# Side-chain requirements of a helical minibinder for a HEAT-like repeat protein

## The starting complex

The starting design was a 79-residue minibinder that laid two helices across its target, a PBS lyase HEAT-like repeat protein from Methanomicrobiales. All structures and effects described here are model predictions, and none was tested experimentally.

Target sequence: MQNTVAALKNKGNAERWKNVIDLEKFGQPAAEFLVQALADEDRWVRYLAADALANIGATNSVDSLIALLRDPEQDVRFAAAAALGKLGDPRAIKDLQEVLRRDNGYVKVAAEEALVMISPRGESTGKGSLSH

Starting binder sequence: MSVEEEYREILREVARARRALVRFFKEFHRAVKEGGVPNADEVLDEASARLDAAIAELDELEEAAEEYYRAVEEELRRR

This is the structural model for those sequences.
């Protein structure tokens, strides 16, 4: 893991975003480094870090991913919305609704889908649901 | 189906394609790294270049679809 983190921080390597893929495999121990990568100058590093945090189930990253919904790159906002939907934490609902008002195109679609993924667990009427 | 709903359907498919491309590349990257493939760096460089090209094509298609949708919407409003 240390070599992967060092390689990711080497700004002279234009392909260092591939190291995020390797970092993901370490699971929760990598979560703090992946959260740091959400602030990277490279949009692909930010994108893949958001995706990685969702894939490892890093629920501690939800607030950082919410902040990423305001990223200047639409690819990164897309990845943040998708990640929040996958993590399923209701804390993201208000901010995803803001994305629906602010964004267009595939980012808006990702926020809509993320809200569906979060909301039906506790919002729908059904026998499997414990609340309404 | 309205023009707006058809456009939204296209956007959903574009979003799925973008995620599928990235997911495929991640799985391929891991398989190559774990498999000890000869010329792994060369294989992964080619795969990443193909991913970048595919994402760029999706961006162009999405921009064209948006331009088309807005032109159709504007024409309908004038009628």
């Amino acid at each position: 893991m240390q070599n992967t983190v060092a390689a990711l921080k080497n700004k002279g390597n234009a392909e260092r975003w591939k190291n995020v893929i390797d970092l993901e495999k370490f699971g929760q121990p990598a979560a703090e480094f992946l959260v740091q990568a959400l602030a990277d100058e490279d949009r692909w590093v930010r994108y893949l870090a958001a995706d990685a945090l969702a894939n490892i189930g890093a629920t501690n990253s939800v607030d950082s991913l919410i902040a990423l919904l305001r990223d200047p790159e639409q690819d990164v906002r897309f990845a943040a919305a998708a990640a929040l939907g996958k993590l399923g934490d209701p804390r993201a609902i208000k901010d995803l609704q803001e994305v629906l008002r602010r964004d267009n195109g595939y980012v808006k679609v990702a926020a809509e889908e993320a809200l569906v993924m979060i909301s039906p667990r506790g919002e729908s009427t059904g026998k499997g649901s414990l609340s309404h | 189906m309205s023009v707006e709903e058809e456009y939204r359907e296209i956007l959903r498919e574009v979003a799925r394609a973008r995620r599928a491309l990235v997911r495929f590349f991640k799985e391929f990257h891991r398989a190559v790294k774990e498999g000890g493939v000869p010329n792994a760096d060369e294989v992964l460089d080619e795969a990443s270049a193909r991913l970048d090209a595919a994402i760029a094509e999706l961006d162009e298609l999405e921009e064209a679809a948006e331009e088309y949708y807005r032109a159709v919407e504007e024409e309908l409003r004038r009628r």

Binder helix 1 made most of the contacts. Its early turns lay near target Gly105, Val109 and Glu112, its middle crossed Tyr106, Phe78 and Tyr47, and its later turns met Trp17, Ile21 and the acidic Asp22, Glu24 and Asp51. Helix 2 ran back alongside, touching target Lys18, Trp17, Trp44 and Tyr106. Each trial altered the binder and was compared with the parent sequence, the best design up to that point.

## The interface margins and the Phe78 patch

In trial 1, p.Lys33Arg was predicted to be neutral. Lys33, late in helix 1, had formed a salt bridge with target Asp22, whereas arginine only grazed Asp22 and Lys18. This ion pair apparently mattered little, and the parent sequence was kept.

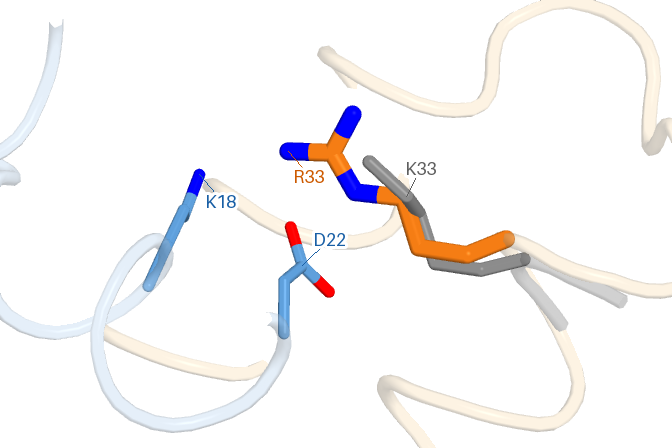
The p.Lys33Arg site beside target Lys18 and Asp22, with the old side chain in gray, the new in orange and target residues in blue. Only one of the repeated predictions is pictured each time, with dashes for its possible hydrogen bonds; only those that persist from model to model count as bonds in the text.

Trial 2 combined p.Leu11Asn in helix 1 with p.Glu62Leu in helix 2 and ranked about level with the parent sequence. Leu11 had rested against target Gly105 and Val109, while Glu62 had lain against Tyr106 and hydrogen-bonded to its backbone. Neither replacement held a steady contact, but the binder adopted a different pose, so the tie said little about the original contacts. The pair was not retained.

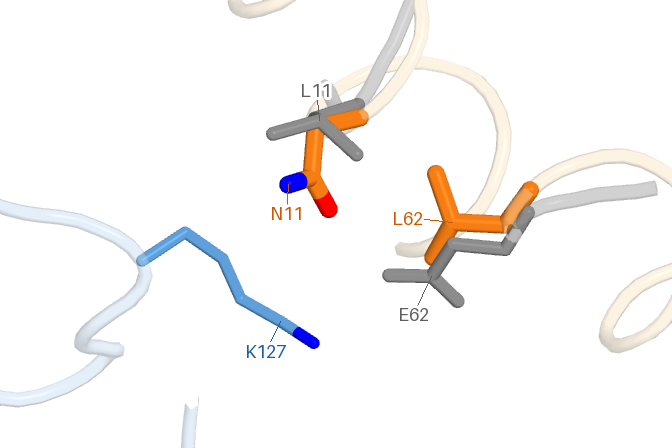
The p.Leu11Asn and p.Glu62Leu sites with target Lys127, the old binder superimposed on the new pose.

The pairing of p.Arg19Phe with p.Ser48Thr in trial 3 was predicted to be deleterious. Arg19, midway along helix 1, had leaned on target Phe78, and Ser48 in helix 2 on Trp17. The variant could not be placed reliably, leaving its contacts unknown and either substitution a possible cause.

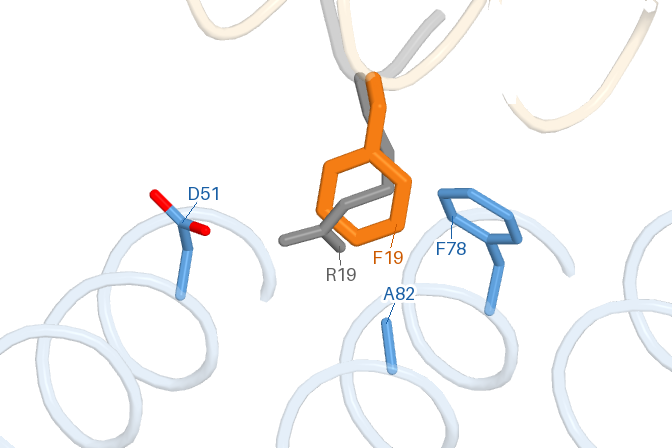
The p.Arg19Phe site with target Asp51, Phe78 and Ala82.

Trial 4 introduced p.Arg19Ile and p.Lys33Arg, and it ranked worse. Its binding mode was also uncertain. Since Arg33 alone had been tolerated, the branched isoleucine facing target Phe78 was the likelier cause.

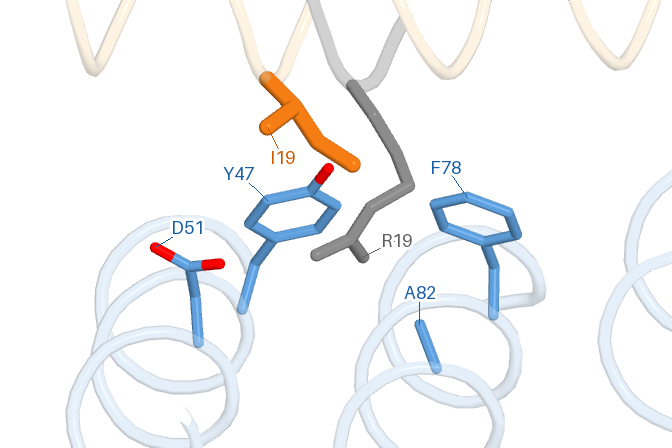
The p.Arg19Ile site with target Tyr47, Asp51, Phe78 and Ala82.

In trial 5, p.Arg8Tyr and p.Lys26Asn, both in helix 1, were together predicted to destabilize the complex. No dependable pose emerged. Arg8 had paired with target Glu112, and Lys26 had lain along Ile21 while bridging Glu24 and Asp51. A short, neutral asparagine could not supply those salt bridges, although its effect was not separated from that of the tyrosine.

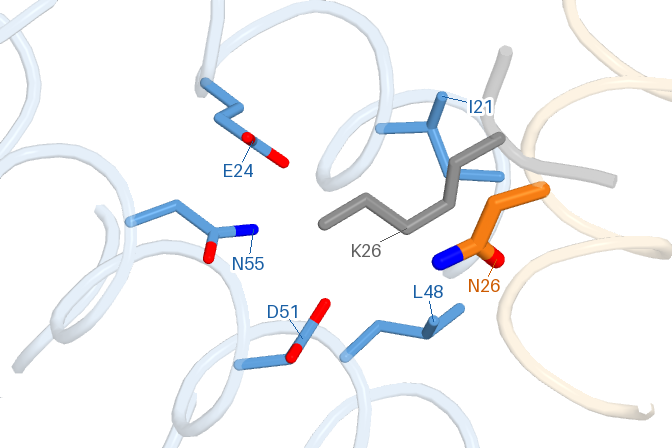
The p.Lys26Asn site with target Ile21, Glu24, Leu48, Asp51 and Asn55.

Trial 6 tested p.Arg19Trp alone, which was predicted to be damaging. The pose was again unresolved, but here the loss belonged to position 19. With trials 3 and 4, it suggested that bulky hydrophobic groups fitted beside target Phe78 less well than a flexible arginine. The starting design remained the parent sequence.

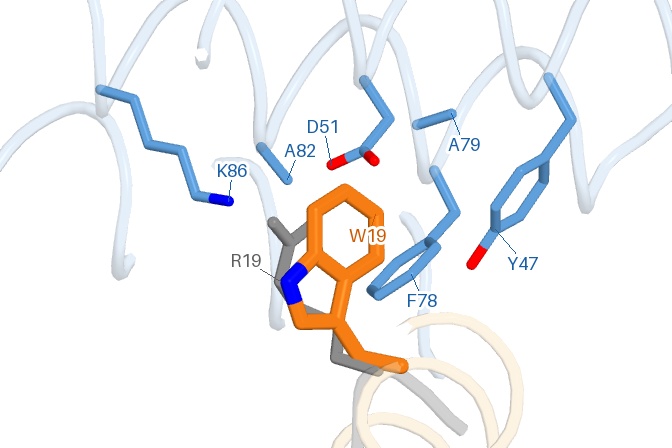
The p.Arg19Trp site with target Tyr47, Asp51, Phe78, Ala79, Ala82 and Lys86.

For trial 7, p.Arg8Trp with p.Arg19Pro was predicted to be tolerated, without displacing the parent sequence. Trp8 lay against target Lys108 and Val109 in place of the salt bridge to Glu112. Pro19 still touched Phe78, and binder Ala15 moved from Phe78 to Val109. Proline usually strains a helix, but its compact ring may have fitted where larger groups had not, or Trp8 may have offset a cost.

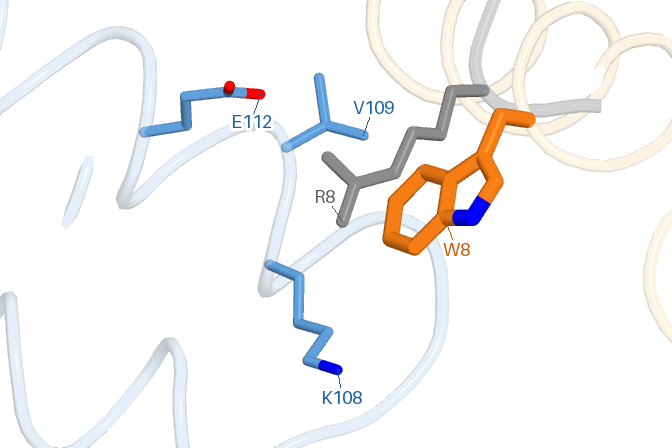
The p.Arg8Trp site with target Lys108, Val109 and Glu112.

## The surface around target Tyr106 and Val109

In trial 8, p.Arg8Met was predicted to stabilize the complex. Arginine had paired with target Glu112 but had also held its positive charge close to Lys108. Methionine merely brushed Val109 and Glu112, so the gain plausibly came from relieving repulsion more than from new packing. This variant became the parent sequence.

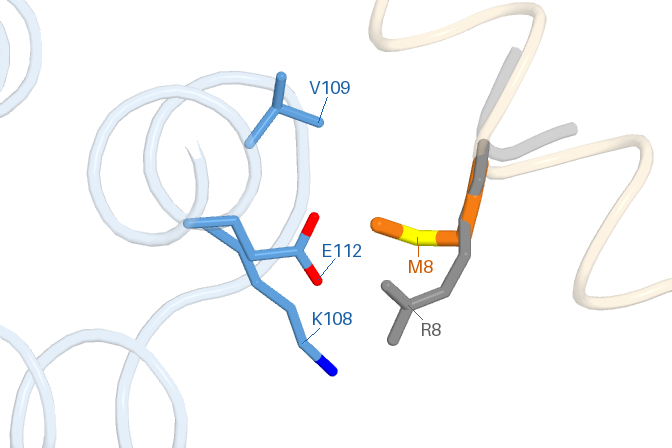
The p.Arg8Met site with target Lys108, Val109 and Glu112.

Trial 9 paired p.Met8Glu with p.Glu62Asp and ranked far worse. Neither acidic side chain engaged the target steadily, and the hydrogen bond from position 62 to the Tyr106 backbone disappeared. The pose shifted, pulling binder Phe25 off target Trp17, Lys18 and Ile21. Repulsion between Glu8 and target Glu112 was one possible, unisolated cause.

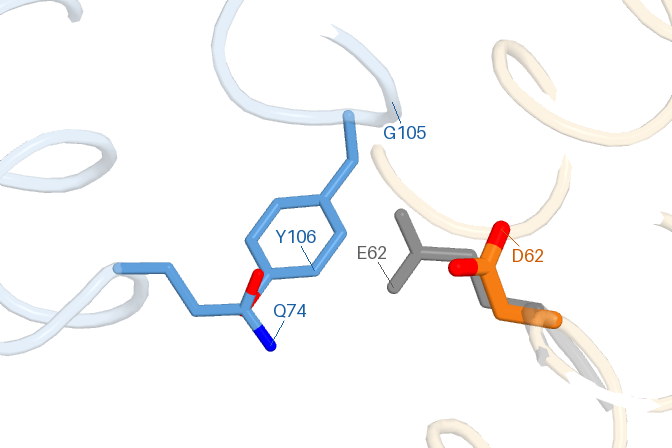
The p.Glu62Asp site with target Gln74, Gly105 and Tyr106.

Together, p.Met8Leu and p.Arg18Gln were predicted to be strongly deleterious in trial 10. Arg18, in the middle of helix 1, had formed a salt bridge with target Asp75 and had both hydrogen-bonded to and lain against Tyr106. Glutamine hydrogen-bonded to Tyr47 and Asp75 and touched Phe78, but gave up Tyr106 and the charge pairing. Leu8 made no lasting contact, and binder Val22, Phe25 and Lys26 lost their packing with target Trp44, Lys18 and Leu48, respectively.

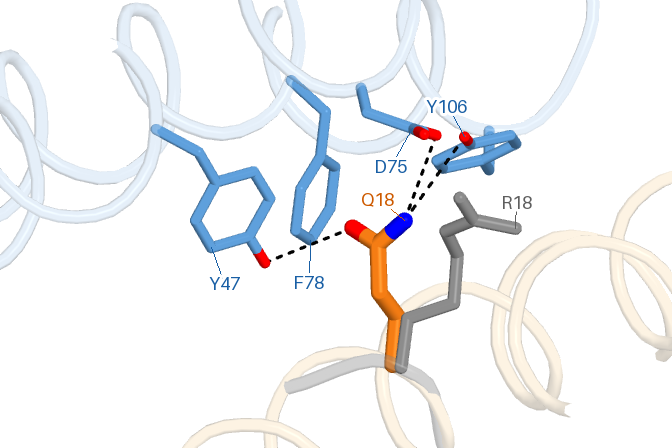
The p.Arg18Gln site with target Tyr47, Asp75, Phe78 and Tyr106.

Trial 11 brought p.Arg18Glu together with p.Leu44Trp in helix 2, and was predicted to destabilize the complex greatly. Glu18 lost its hold on the target, as might be expected of a carboxylate near Asp75. The backbone hydrogen bond from binder position 44 to target Lys18 also went, the pose shifted, and the same neighbouring packing was lost as in trial 10. Both trials pointed to a need for the long, positive Arg18, though neither changed it alone.

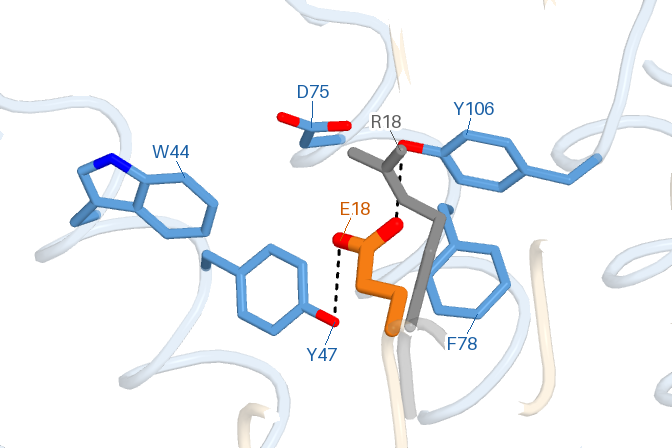
The p.Arg18Glu site with target Trp44, Tyr47, Asp75, Phe78 and Tyr106.

In trial 12, p.Ala15Pro with p.Glu62Asn was predicted to be highly damaging. The binder took a different pose, in which position 15 had left target Phe78 and position 62 had left Tyr106. Proline may have distorted helix 1 at a closely fitted site, but the asparagine could also have contributed. The Met8 variant remained the parent sequence.

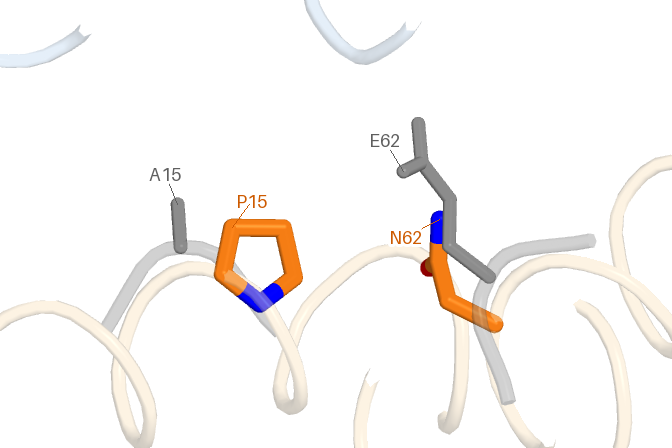
The p.Glu62Asn and p.Ala15Pro sites, with the old binder superimposed on the new pose and no target residue near enough to draw.

## The face from target Trp17 to Asp22 and its neighbours

Trial 13 carried p.Arg12Asn and p.His29Ser, both in helix 1, and ranked far worse. Arg12 had lain against target Val109 and paired with Glu112, while His29 had covered Lys18 and Ile21 and hydrogen-bonded to Asp22. No trustworthy pose was obtained. Shortening side chains at both ends of the interface probably removed too much support.

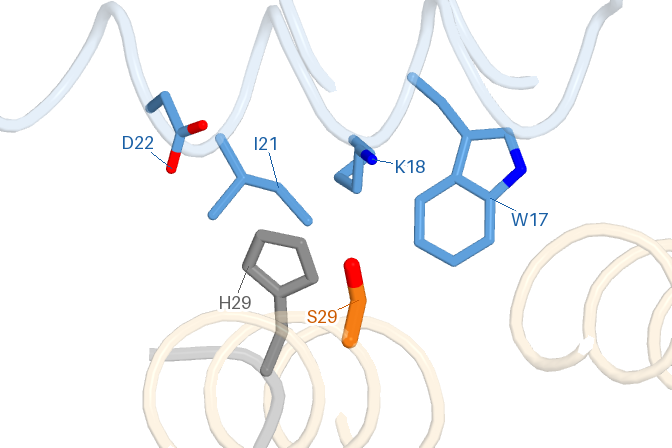
The p.His29Ser site with target Trp17, Lys18, Ile21 and Asp22.

In trial 14, p.Leu11Ala and p.His29Tyr were jointly predicted to be beneficial. Tyrosine preserved the hydrogen bond to target Asp22, and its larger ring spread over Trp17, Lys18, Ile21 and Asp22. Ala11 still touched Gly105, and its small size may have let the helix settle closer, since binder Tyr7, Met8 and Ala15 gained contacts with target Gly105, Lys108 and Val109, respectively. Binder Phe25 lost Lys18 and Ile21, and Ser48 lost a hydrogen bond to target Glu15. Both substitutions entered the parent sequence, their separate shares unknown.

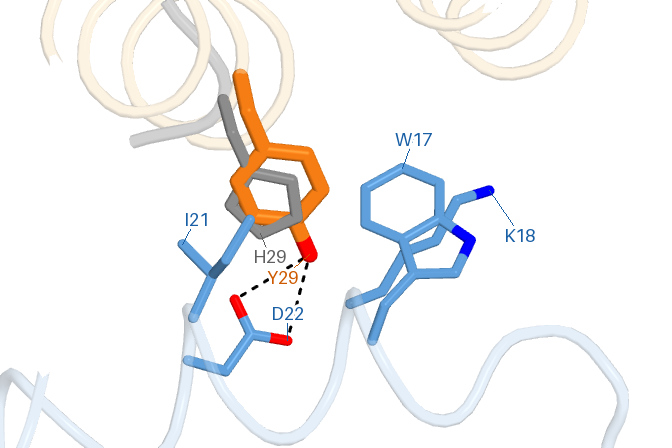
The p.His29Tyr site with target Trp17, Lys18, Ile21 and Asp22.

Trial 15 made p.Leu44Ile and p.Asp52Glu in helix 2, a pair predicted to be advantageous. Leu44 had by then no steady contact, and isoleucine only skimmed target Trp17 and Lys18. Position 52 gave up a marginal contact with Trp44, and binder Lys26 lost target Leu48. These contacts did not explain the improvement. Both substitutions were carried forward.

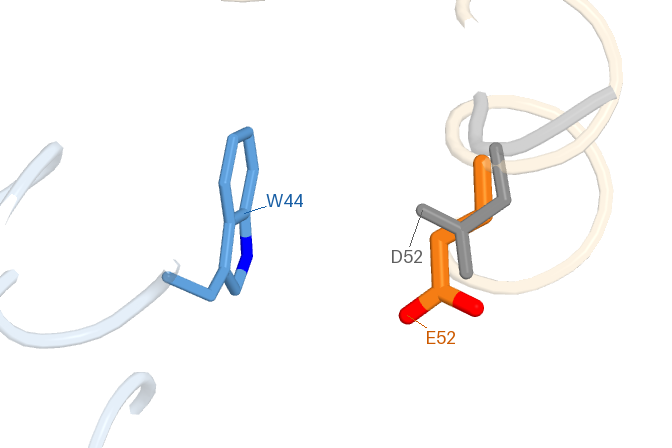
The p.Asp52Glu site with target Trp44.

The combination of p.Lys33Arg and p.Ser48Gly in trial 16 was predicted to be neutral and was not kept. Arg33 maintained the salt bridge to target Asp22 without the close packing of lysine. Glycine relinquished Trp17, while binder Arg12 gained a salt bridge with Glu112. The serine contact therefore seemed dispensable in this setting.

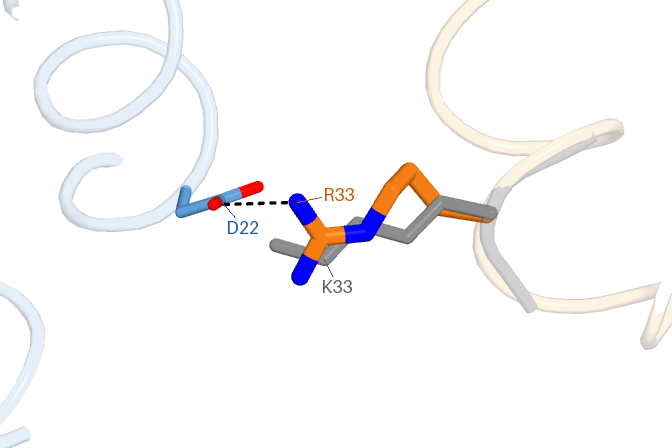
The p.Lys33Arg site with target Asp22.

In trial 17, p.Ser2Thr with p.Lys33Arg ranked about the same as the parent sequence, which stood. Position 2, in the binder's N-terminal loop, had no steady target contact with either residue. Arg33 again paired with target Asp22, consistent with the two basic residues being interchangeable there.

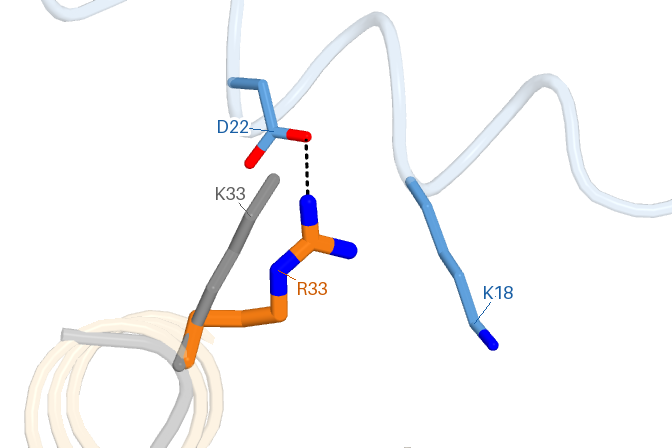
The p.Lys33Arg site with target Lys18 and Asp22.

Trial 18 examined p.Tyr29Asn, which was predicted to destabilize the complex. Asparagine made only glancing contact with target Ile21, forfeiting the ring's broad coverage and the hydrogen bond to Asp22. Binder Arg30 also left Ile21, and closer packing of Ile44 against Trp17 did not compensate. This single substitution supported the value of a large, hydrogen-bonding ring at position 29, and Tyr29 was retained.

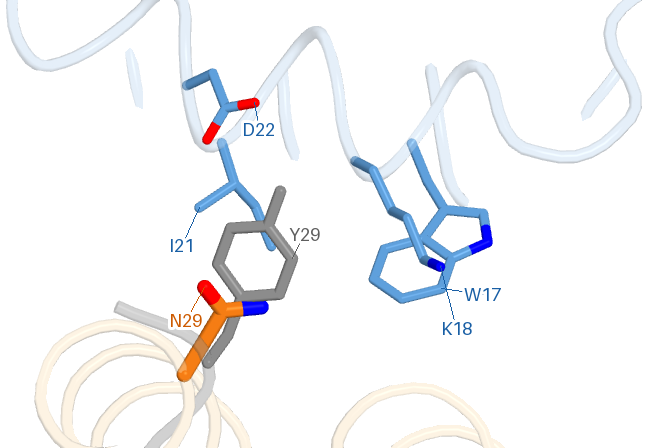
The p.Tyr29Asn site with target Trp17, Lys18, Ile21 and Asp22.

## Helix 2 and the target Gly105 backbone region

In trial 19, p.Ala49Arg and p.Glu62Asp were predicted to be tolerated, with no gain over the parent sequence. Position 49 made no steady target contact before or after. Like glutamate, Asp62 nestled against target Gly105 and Tyr106 and hydrogen-bonded to the Tyr106 backbone, while binder Asp59 gained contact with Tyr106. The shorter acid could thus serve here, suggesting that the loss in trial 9 reflected Glu8 or the earlier sequence background.

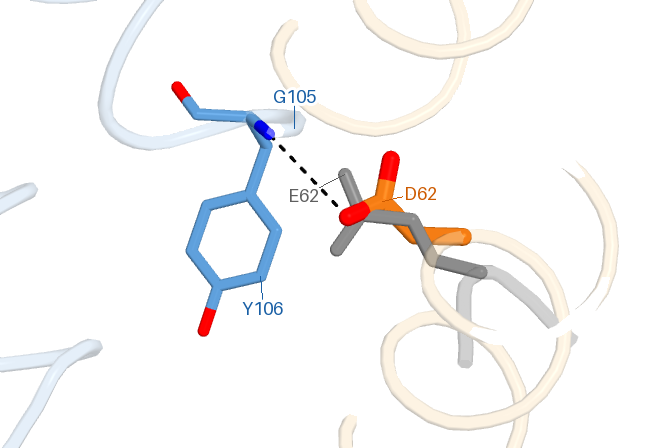
The p.Glu62Asp site with target Gly105 and Tyr106.

## The resulting interface

The best design came from trial 15 and carried p.Arg8Met, p.Leu11Ala, p.His29Tyr, p.Leu44Ile and p.Asp52Glu. It ranked far better than the starting design, and its interface was predicted with confidence.

Final binder sequence: MSVEEEYMEIAREVARARRALVRFFKEFYRAVKEGGVPNADEVIDEASARLEAAIAELDELEEAAEEYYRAVEEELRRR

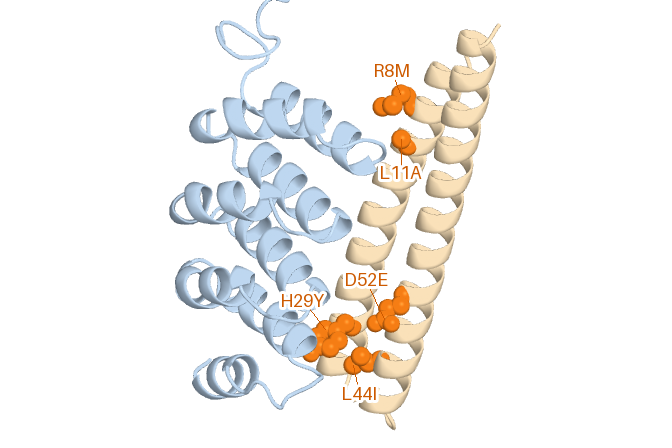
The whole final complex, with the target in pale blue, the binder in pale orange and side chains that differ from the start as orange spheres.

The predictions favored a binder whose first helix carried the interface. At one end, they favored uncharged methionine at position 8 over arginine near target Lys108, and accommodated small alanines at positions 11 and 15 against Gly105, Phe78, Tyr106 and Val109. In the centre, they favored keeping Arg18, which finally lay against Phe78 and Tyr106, and Arg19, which touched Phe78 and paired with Glu113. Binder Val22 and Phe25 supplied hydrophobic contact with target Tyr47 and Trp17.

At the other end, the preferred arrangement was tyrosine at position 29, spanning Trp17 to Asp22, with basic residues at positions 26, 30 and 33 facing target Glu24, Asp51 and Asp22. Lysine and arginine served equally at position 33. On helix 2, either acid at position 62 could hydrogen-bond to the Tyr106 backbone, while Ile44 and Glu52 were favored as a pair for reasons that remained unclear.

The clearest choices to avoid were a bulky hydrophobe at position 19 and a short polar residue at position 29. On the weaker evidence of paired substitutions, the predictions also disfavored glutamate at position 8, proline at position 15, and removal of the positive side chains at positions 12, 18 and 26.